# Interface edits in a minibinder against a Gloeobacter DUF2808 protein

The target is a DUF2808 domain-containing protein from Gloeobacter. The site considered here consists mostly of loops.

Target sequence: MFSSKQLRPPWRVGLAAGALGILLGAASPAWSVQLASGKTYFLNVPKLLNTTAYNRVINFQSNFVFTIAVPANAGEPLKRVEIDLGDYGTDMYLDLNRSLVVQADQPDQRYAIEKMSRDPDPRKPVVSLSLAEPVPPGNTVRLELFVAVGPRIGGTHLFGVTAYPPGENAHGQFLGFGRTRIDDN

Starting minibinder, 69 residues in three helices: PSEEEEFEEFVRRRAREYMRLYRRVQEDGASREDLASLAAQITRLHTTPEGMAVLRRQFLAERRRLGLQ

The two are predicted to dock like this:
Amino acid sequence: MFSSKQLRPPWRVGLAAGALGILLGAASPAWSVQLASGKTYFLNVPKLLNTTAYNRVINFQSNFVFTIAVPANAGEPLKRVEIDLGDYGTDMYLDLNRSLVVQADQPDQRYAIEKMSRDPDPRKPVVSLSLAEPVPPGNTVRLELFVAVGPRIGGTHLFGVTAYPPGENAHGQFLGFGRTRIDDN
Amino acid sequence: PSEEEEFEEFVRRRAREYMRLYRRVQEDGASREDLASLAAQITRLHTTPEGMAVLRRQFLAERRRLGLQ
Repeated sequence: MFSSKQLRPPWRVGLAAGALGILLGAASPAWSVQLASGKTYFLNVPKLLNTTAYNRVINFQSNFVFTIAVPANAGEPLKRVEIDLGDYGTDMYLDLNRSLVVQADQPDQRYAIEKMSRDPDPRKPVVSLSLAEPVPPGNTVRLELFVAVGPRIGGTHLFGVTAYPPGENAHGQFLGFGRTRIDDN
Repeated sequence: PSEEEEFEEFVRRRAREYMRLYRRVQEDGASREDLASLAAQITRLHTTPEGMAVLRRQFLAERRRLGLQ
């Protein structure tokens, strides 16, 4: 069972001046799995916890928000996310510069986006987002995709979400579909 | 349970996680070389003093990180 809780006054022995020795003594090399081919995998895959949309009306500005948990035992941090916008994604106009990745429980804490791009094939409505610093295991983030002009057609929309660890030959792990409803008004 | 009992459970849990990874890599159609490399890494992690030291450091680090939340 996942042990929560939640809250944490941070007194940090070792994070304060004289106590940093504990952290230094506990620092160990990161251990990750890399296959002979150079492929990297998550040991335990991230989870797509939630998908929501704000301003859920056709042809209107909206934010699509994907909440992704990187488990403490992921074995790799989260480096990159691909979002398949689905059948209606070709109608969406994205503002990549306004999109964000934030810590879910502290949304003023941002993860800088290194690169965000759309697949050059116009028939593949896939957006790729790569982080400057990967999200460490044990954290949950909200990926806020800013959509300047939303889809033309209302109804239930499915977004495919794939997560990648670091590495040039990282293996993408499909997390499932995010589902949201867009109103016709 | 004692810290040492928790560590032993961590080691068993991590072994199960690696075996699931091995199956995923196999199902993805990985080469024999990739599978052998993964099996060797899993074996070293669980059969050498250096591997067990890595597992203990990971155990302690994860407990510390979770306890700070």

All structures and binding effects are computed rather than measured, and may be mistaken. Each candidate is made from the running best, and its edits carry forward only where stated. Target residues are labelled as such; all others belong to the binder.

## Binder helices and C-terminal tail

Against the starting design, E17T+R64K+L68I likely ties on binding. The start has no reliable placement on the target, whereas here T17 rests against target L43. K64 and I68 make no lasting contact, and the start remains the running best.

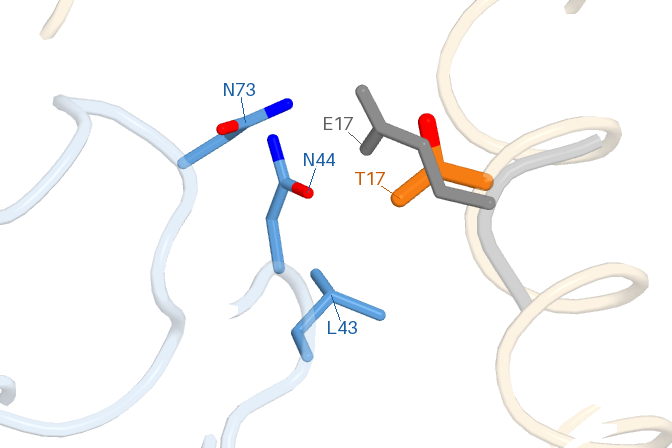
E17T near target L43, N44 and N73, with the old side chain gray, the new one orange and target residues blue. These views use one predicted model apiece and draw its polar contacts as dashes; only those that persist from model to model count as bonds in the text.

For R14E+S37A+Q69M, the predicted outcome is a loss of affinity. The edits reverse a charge in helix 1, remove a hydroxyl in helix 2 and make the tail more hydrophobic. Neither design docks convincingly, so contacts cannot explain the loss.

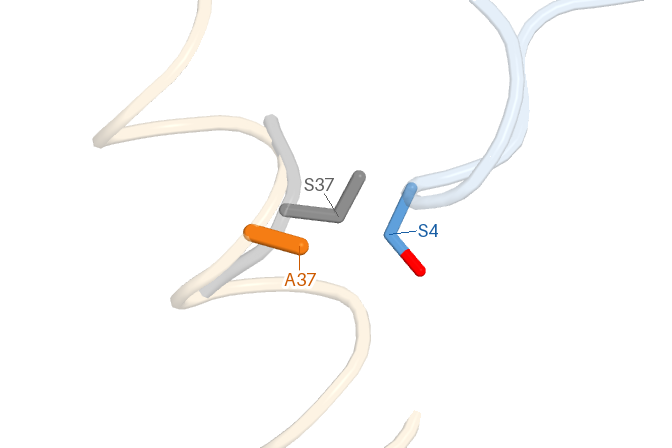
S37A and target S4, with the old binder overlaid on the new pose.

Introducing D34E+Q41S+Q69W is expected to impair binding. Helix 2 receives a longer acid and a shorter polar residue, and the tail a bulky aromatic, but no dependable interface emerges.

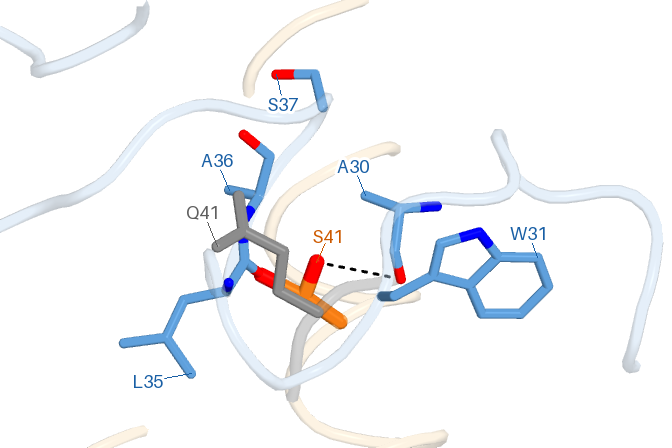
Q41S and target A30, W31 and L35, with the old binder overlaid on the new pose.

Against the running best, V25I+Q41A+L68Q likely loses on binding. Position 25 grows by one carbon, position 41 loses its amide and the tail becomes more polar. The placement stays uncertain, as does the cause.

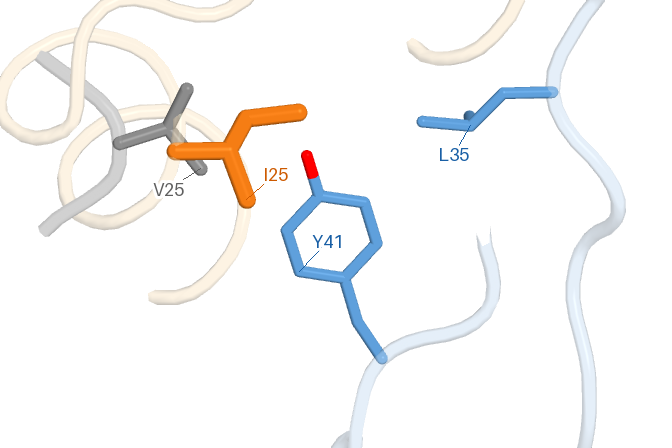
V25I with target L35 and Y41.

For R20W+R24A+D34E, the prediction is lower affinity. Helix 1 gives up two positive charges and the acid at position 34 lengthens, again without a trustworthy complex to interpret.

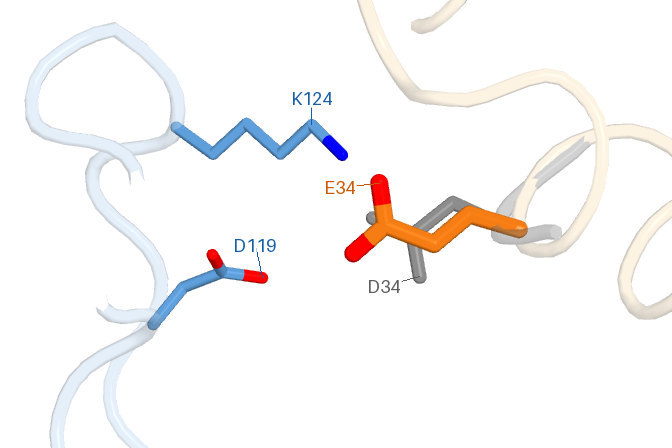
D34E and target D119 and K124, with the old binder overlaid on the new pose.

In this binder, D28S+E33R+R57K is predicted to improve binding. The candidate adopts a defined pose: S28 in helix 1 hydrogen-bonds to target Y41, and R33 in helix 2 lies against target A36. K57 has no stable partner. A small neutral hydroxyl may suit the tyrosine better than a carboxylate, although no edit is tested alone. All three carry forward.

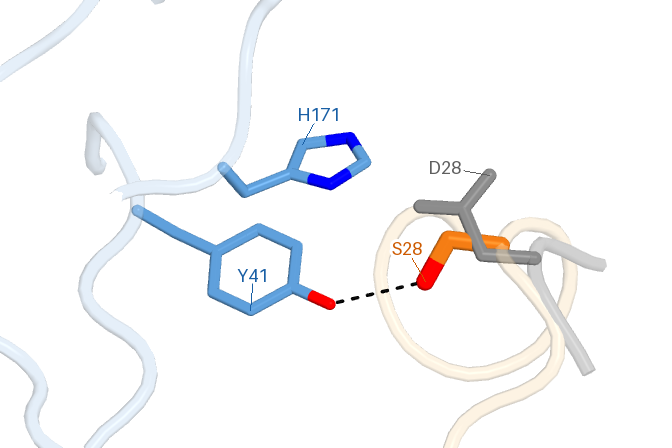
D28S with target Y41 and H171.

## Helix 2 and the facing target loop

Against the new running best, Q41I+T43I+H46F likely wins on binding by a large margin. Q41 hydrogen-bonds to the backbone of target Q34; I41 instead packs against target W31 and forms a backbone hydrogen bond with it. A branched hydrocarbon plausibly suits the broad indole ring. I43 and F46 stay off the target, like their predecessors, but could contribute indirectly.

The pose also shifts. R44 meets target W31, and S37 and Q58 hydrogen-bond to the backbones of target A36 and P29, respectively, while R14 leaves target L43. All three edits carry forward.

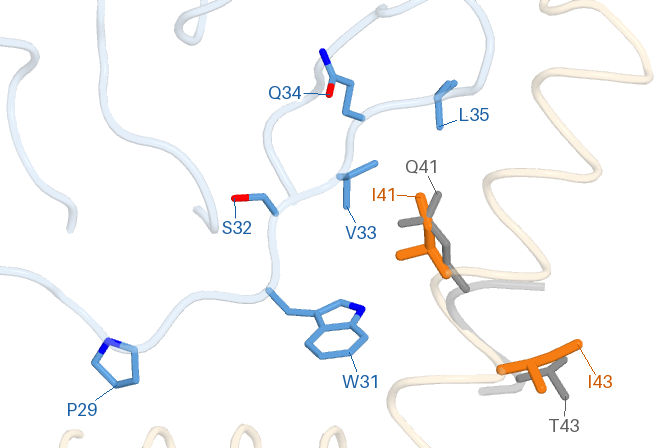
Q41I+T43I with target P29, W31, Q34 and L35.

For R33A+L38W+L45M, the predicted outcome is a large loss of affinity. R33, L38 and L45 rest on target A36, L35 and W31, respectively, and the candidate no longer docks reliably. Tryptophan may overfill the space at position 38, while alanine offers little reach at 33.

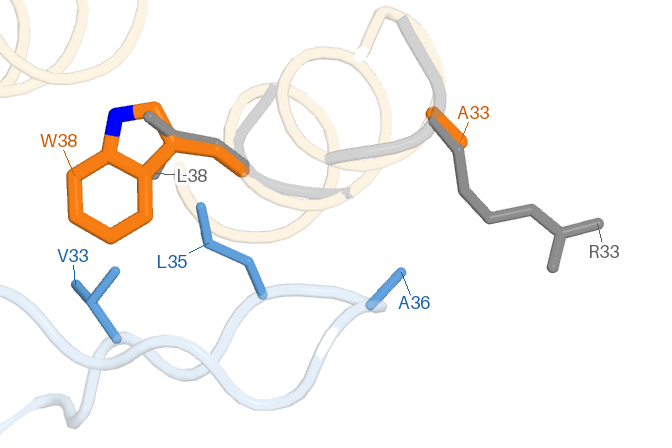
L38W+R33A overlaid on the earlier pose, with target V33, L35 and A36.

Introducing I41M+A61V+R65Y is expected to weaken binding. The flexible M41 only grazes target W31 and Q34, suggesting that isoleucine's shape matters as well as its hydrophobicity. V61 loses alanine's faint contact with target P29, while Y65 keeps target A72 and adds target G138. The shifted pose gains some packing elsewhere but loses the hydrogen bonds from E17 to target N44 and from Q58 to target P29.

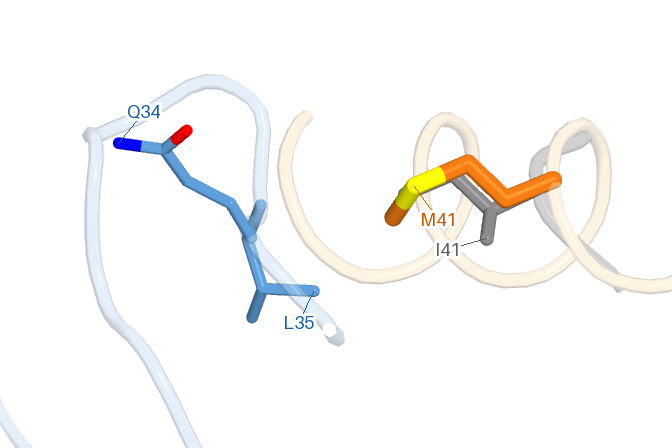
I41M and target Q34 and L35, with the old binder overlaid on the new pose.

Against the running best, R33Q+D34E+K57I likely loses heavily on binding. D34 hydrogen-bonds to the backbones of target A36 and S37 and to that serine's side chain, an arrangement that one extra methylene could disrupt. The edits also replace R33 on target A36 and K57 on target P29, and no credible pose remains to separate the effects.

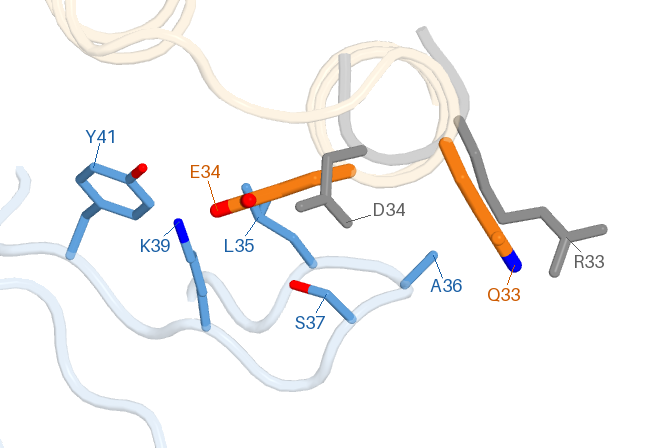
D34E+R33Q overlaid on the earlier pose, with target L35, A36 and S37.

For S28H+R33A+L38Q, the prediction is a steep fall in affinity. The hydrogen bond to target Y41 and the packing of R33 on target A36 disappear. The binder sits differently, with Q38 brushing target M92 and Y93. A polar amide is probably a poor substitute for leucine against target L35.

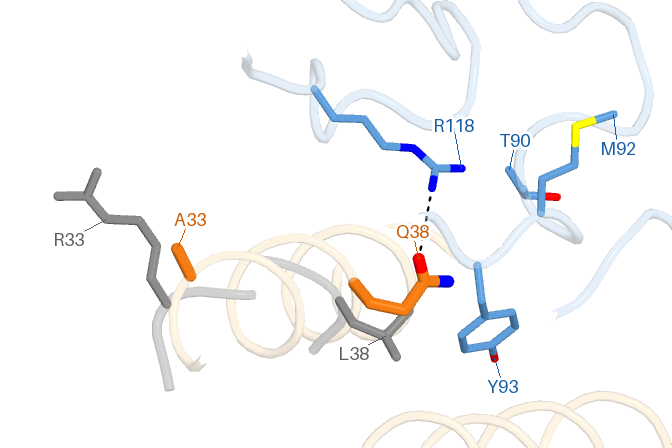
L38Q+R33A and target M92 and Y93, with the old binder overlaid on the new pose.

## Helices 1 and 3 and their target partners

In this binder, Y18E+A61L+R65L is predicted to impair binding severely. Y18 hydrogen-bonds to the backbone of target W31 and packs against target L43, two roles that a shorter, charged glutamate seems unlikely to fill. The leucines replace residues beside target P29 and A72 and may add to the damage; the candidate has no reliable placement.

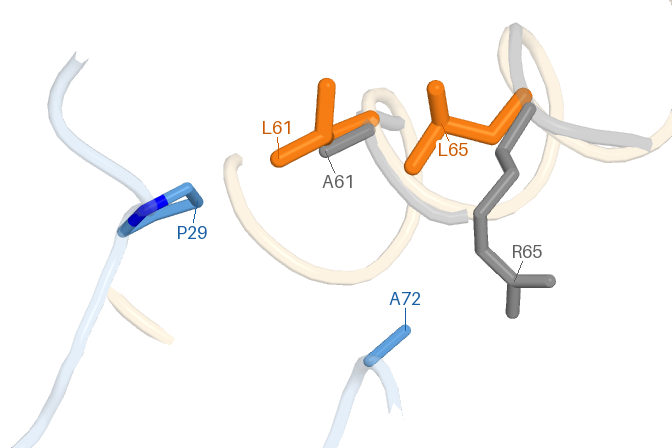
R65L+A61L overlaid on the earlier pose, with target P29 and A72.

Against the running best, Y18F+K57G+A61I likely binds far more weakly. F18 packs against target V33 and L43 but lacks the hydroxyl for tyrosine's hydrogen bond. G57 gives up target P29 and may loosen helix 3, while I61 only skims target A27 to P29. In the shifted pose, I41 and R44 leave target W31, and new contacts, including R14 on that ring, apparently fail to compensate.

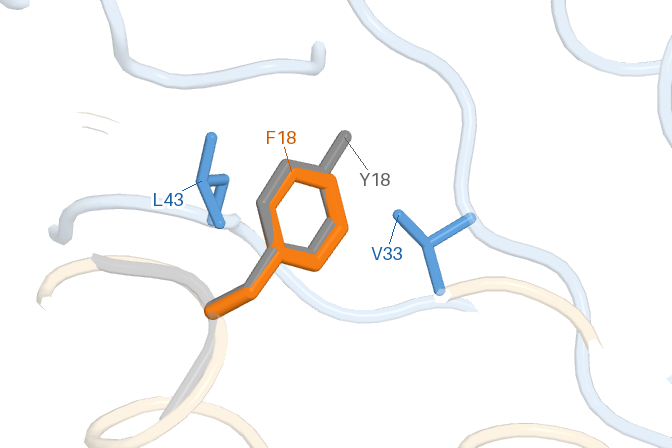
Y18F and target V33 and L43, with the old binder overlaid on the new pose.

For S28E+L45Q+Q58E, the computed outcome is reduced affinity. E28 hydrogen-bonds to target H171 instead of target Y41. E58 loses the bond to the backbone of target P29, probably because glutamate lacks the donor that a carbonyl needs. Q45 scarcely reaches target W31, and I41 loses it too, suggesting that the ring prefers nonpolar neighbors.

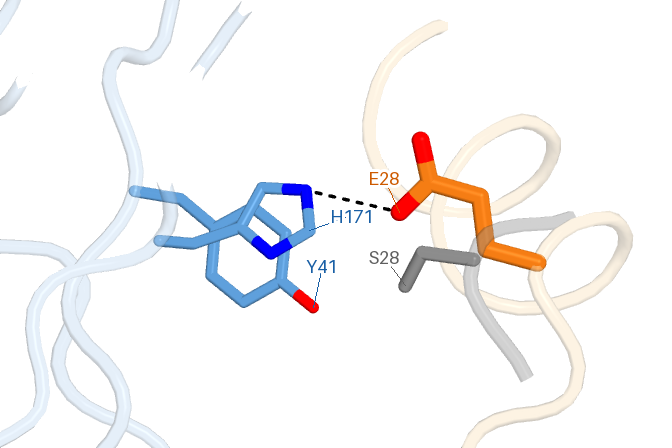
S28E with target Y41 and H171.

Introducing L45F+K57R+Q58E is expected to weaken binding greatly. L45 contacts target W31, and K57 and Q58 contact target P29, but the candidate cannot be placed with confidence. The amide donor is again missing, and phenylalanine may be too bulky beside the indole.

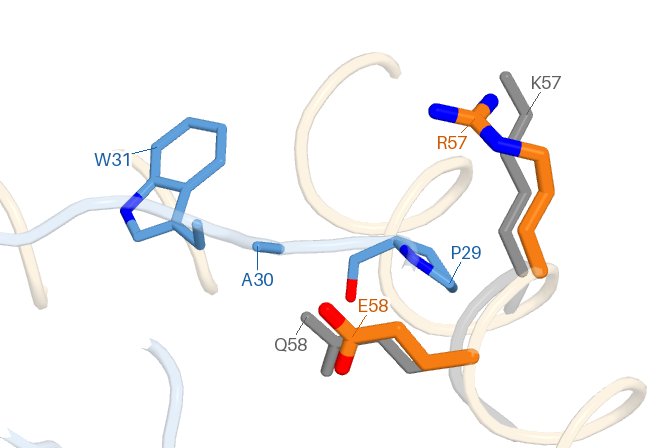
Q58E+K57R overlaid on the earlier pose, with target P29, A30 and W31.

Against the running best, L21I+R33Q+K57Y likely loses by a wide margin. L21 nestles among target V33, Y41 and L43, where isoleucine's different branching may fit poorly. The partners of target A36 and P29 change too, and without a dependable pose the cause stays unresolved.

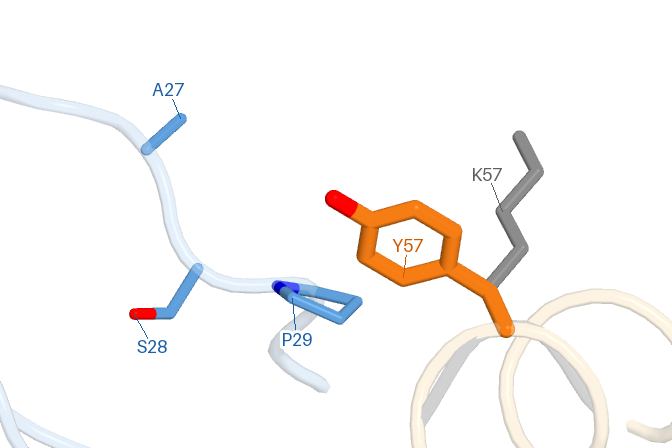
K57Y overlaid on the earlier pose, with target A27, S28 and P29.

## The whole interface

The best design overall carries D28S+E33R+Q41I+T43I+H46F+R57K. It has a confidently modelled interface and is predicted to bind far better than the start.

Final sequence: PSEEEEFEEFVRRRAREYMRLYRRVQESGASRRDLASLAAIIIRLFTTPEGMAVLRKQFLAERRRLGLQ

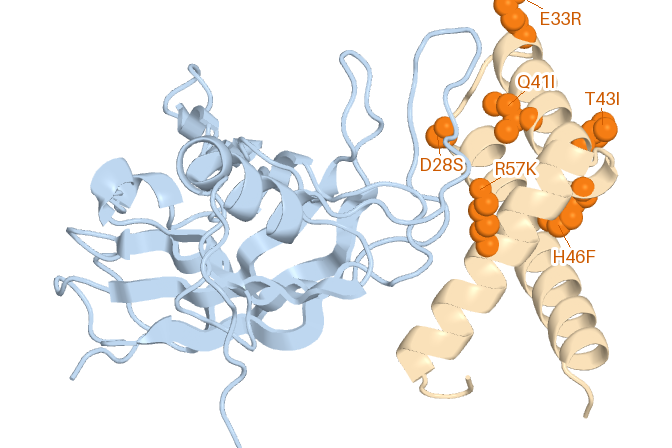
The final complex, with the target pale blue, the binder pale orange and side chains that differ from the start as orange spheres.

The predictions favor closely fitted packing along the target's loop: I41, R44, L45 and V54 around target W31, L38 against target L35, and L21 among target V33, Y41 and L43. The long side chains of R33, K57 and R65 cover target A36, P29 and A72, respectively.

They also favor polar groups that reach the loop's backbone: the Y18 hydroxyl for target W31, R24 for target F42 and L43, the short D34 and S37 around target A36, and the Q58 amide for target P29. S28 adds a hydrogen bond to target Y41, and E17 to target N44 and N73.

Predicted losses accompany polar or aromatic replacements at 38 and 45, glutamate at 34 or 58, larger residues at 61, and substitution of Y18, L21, S28, R33, I41 or K57. Because every candidate combines edits, these single-position preferences remain inferences.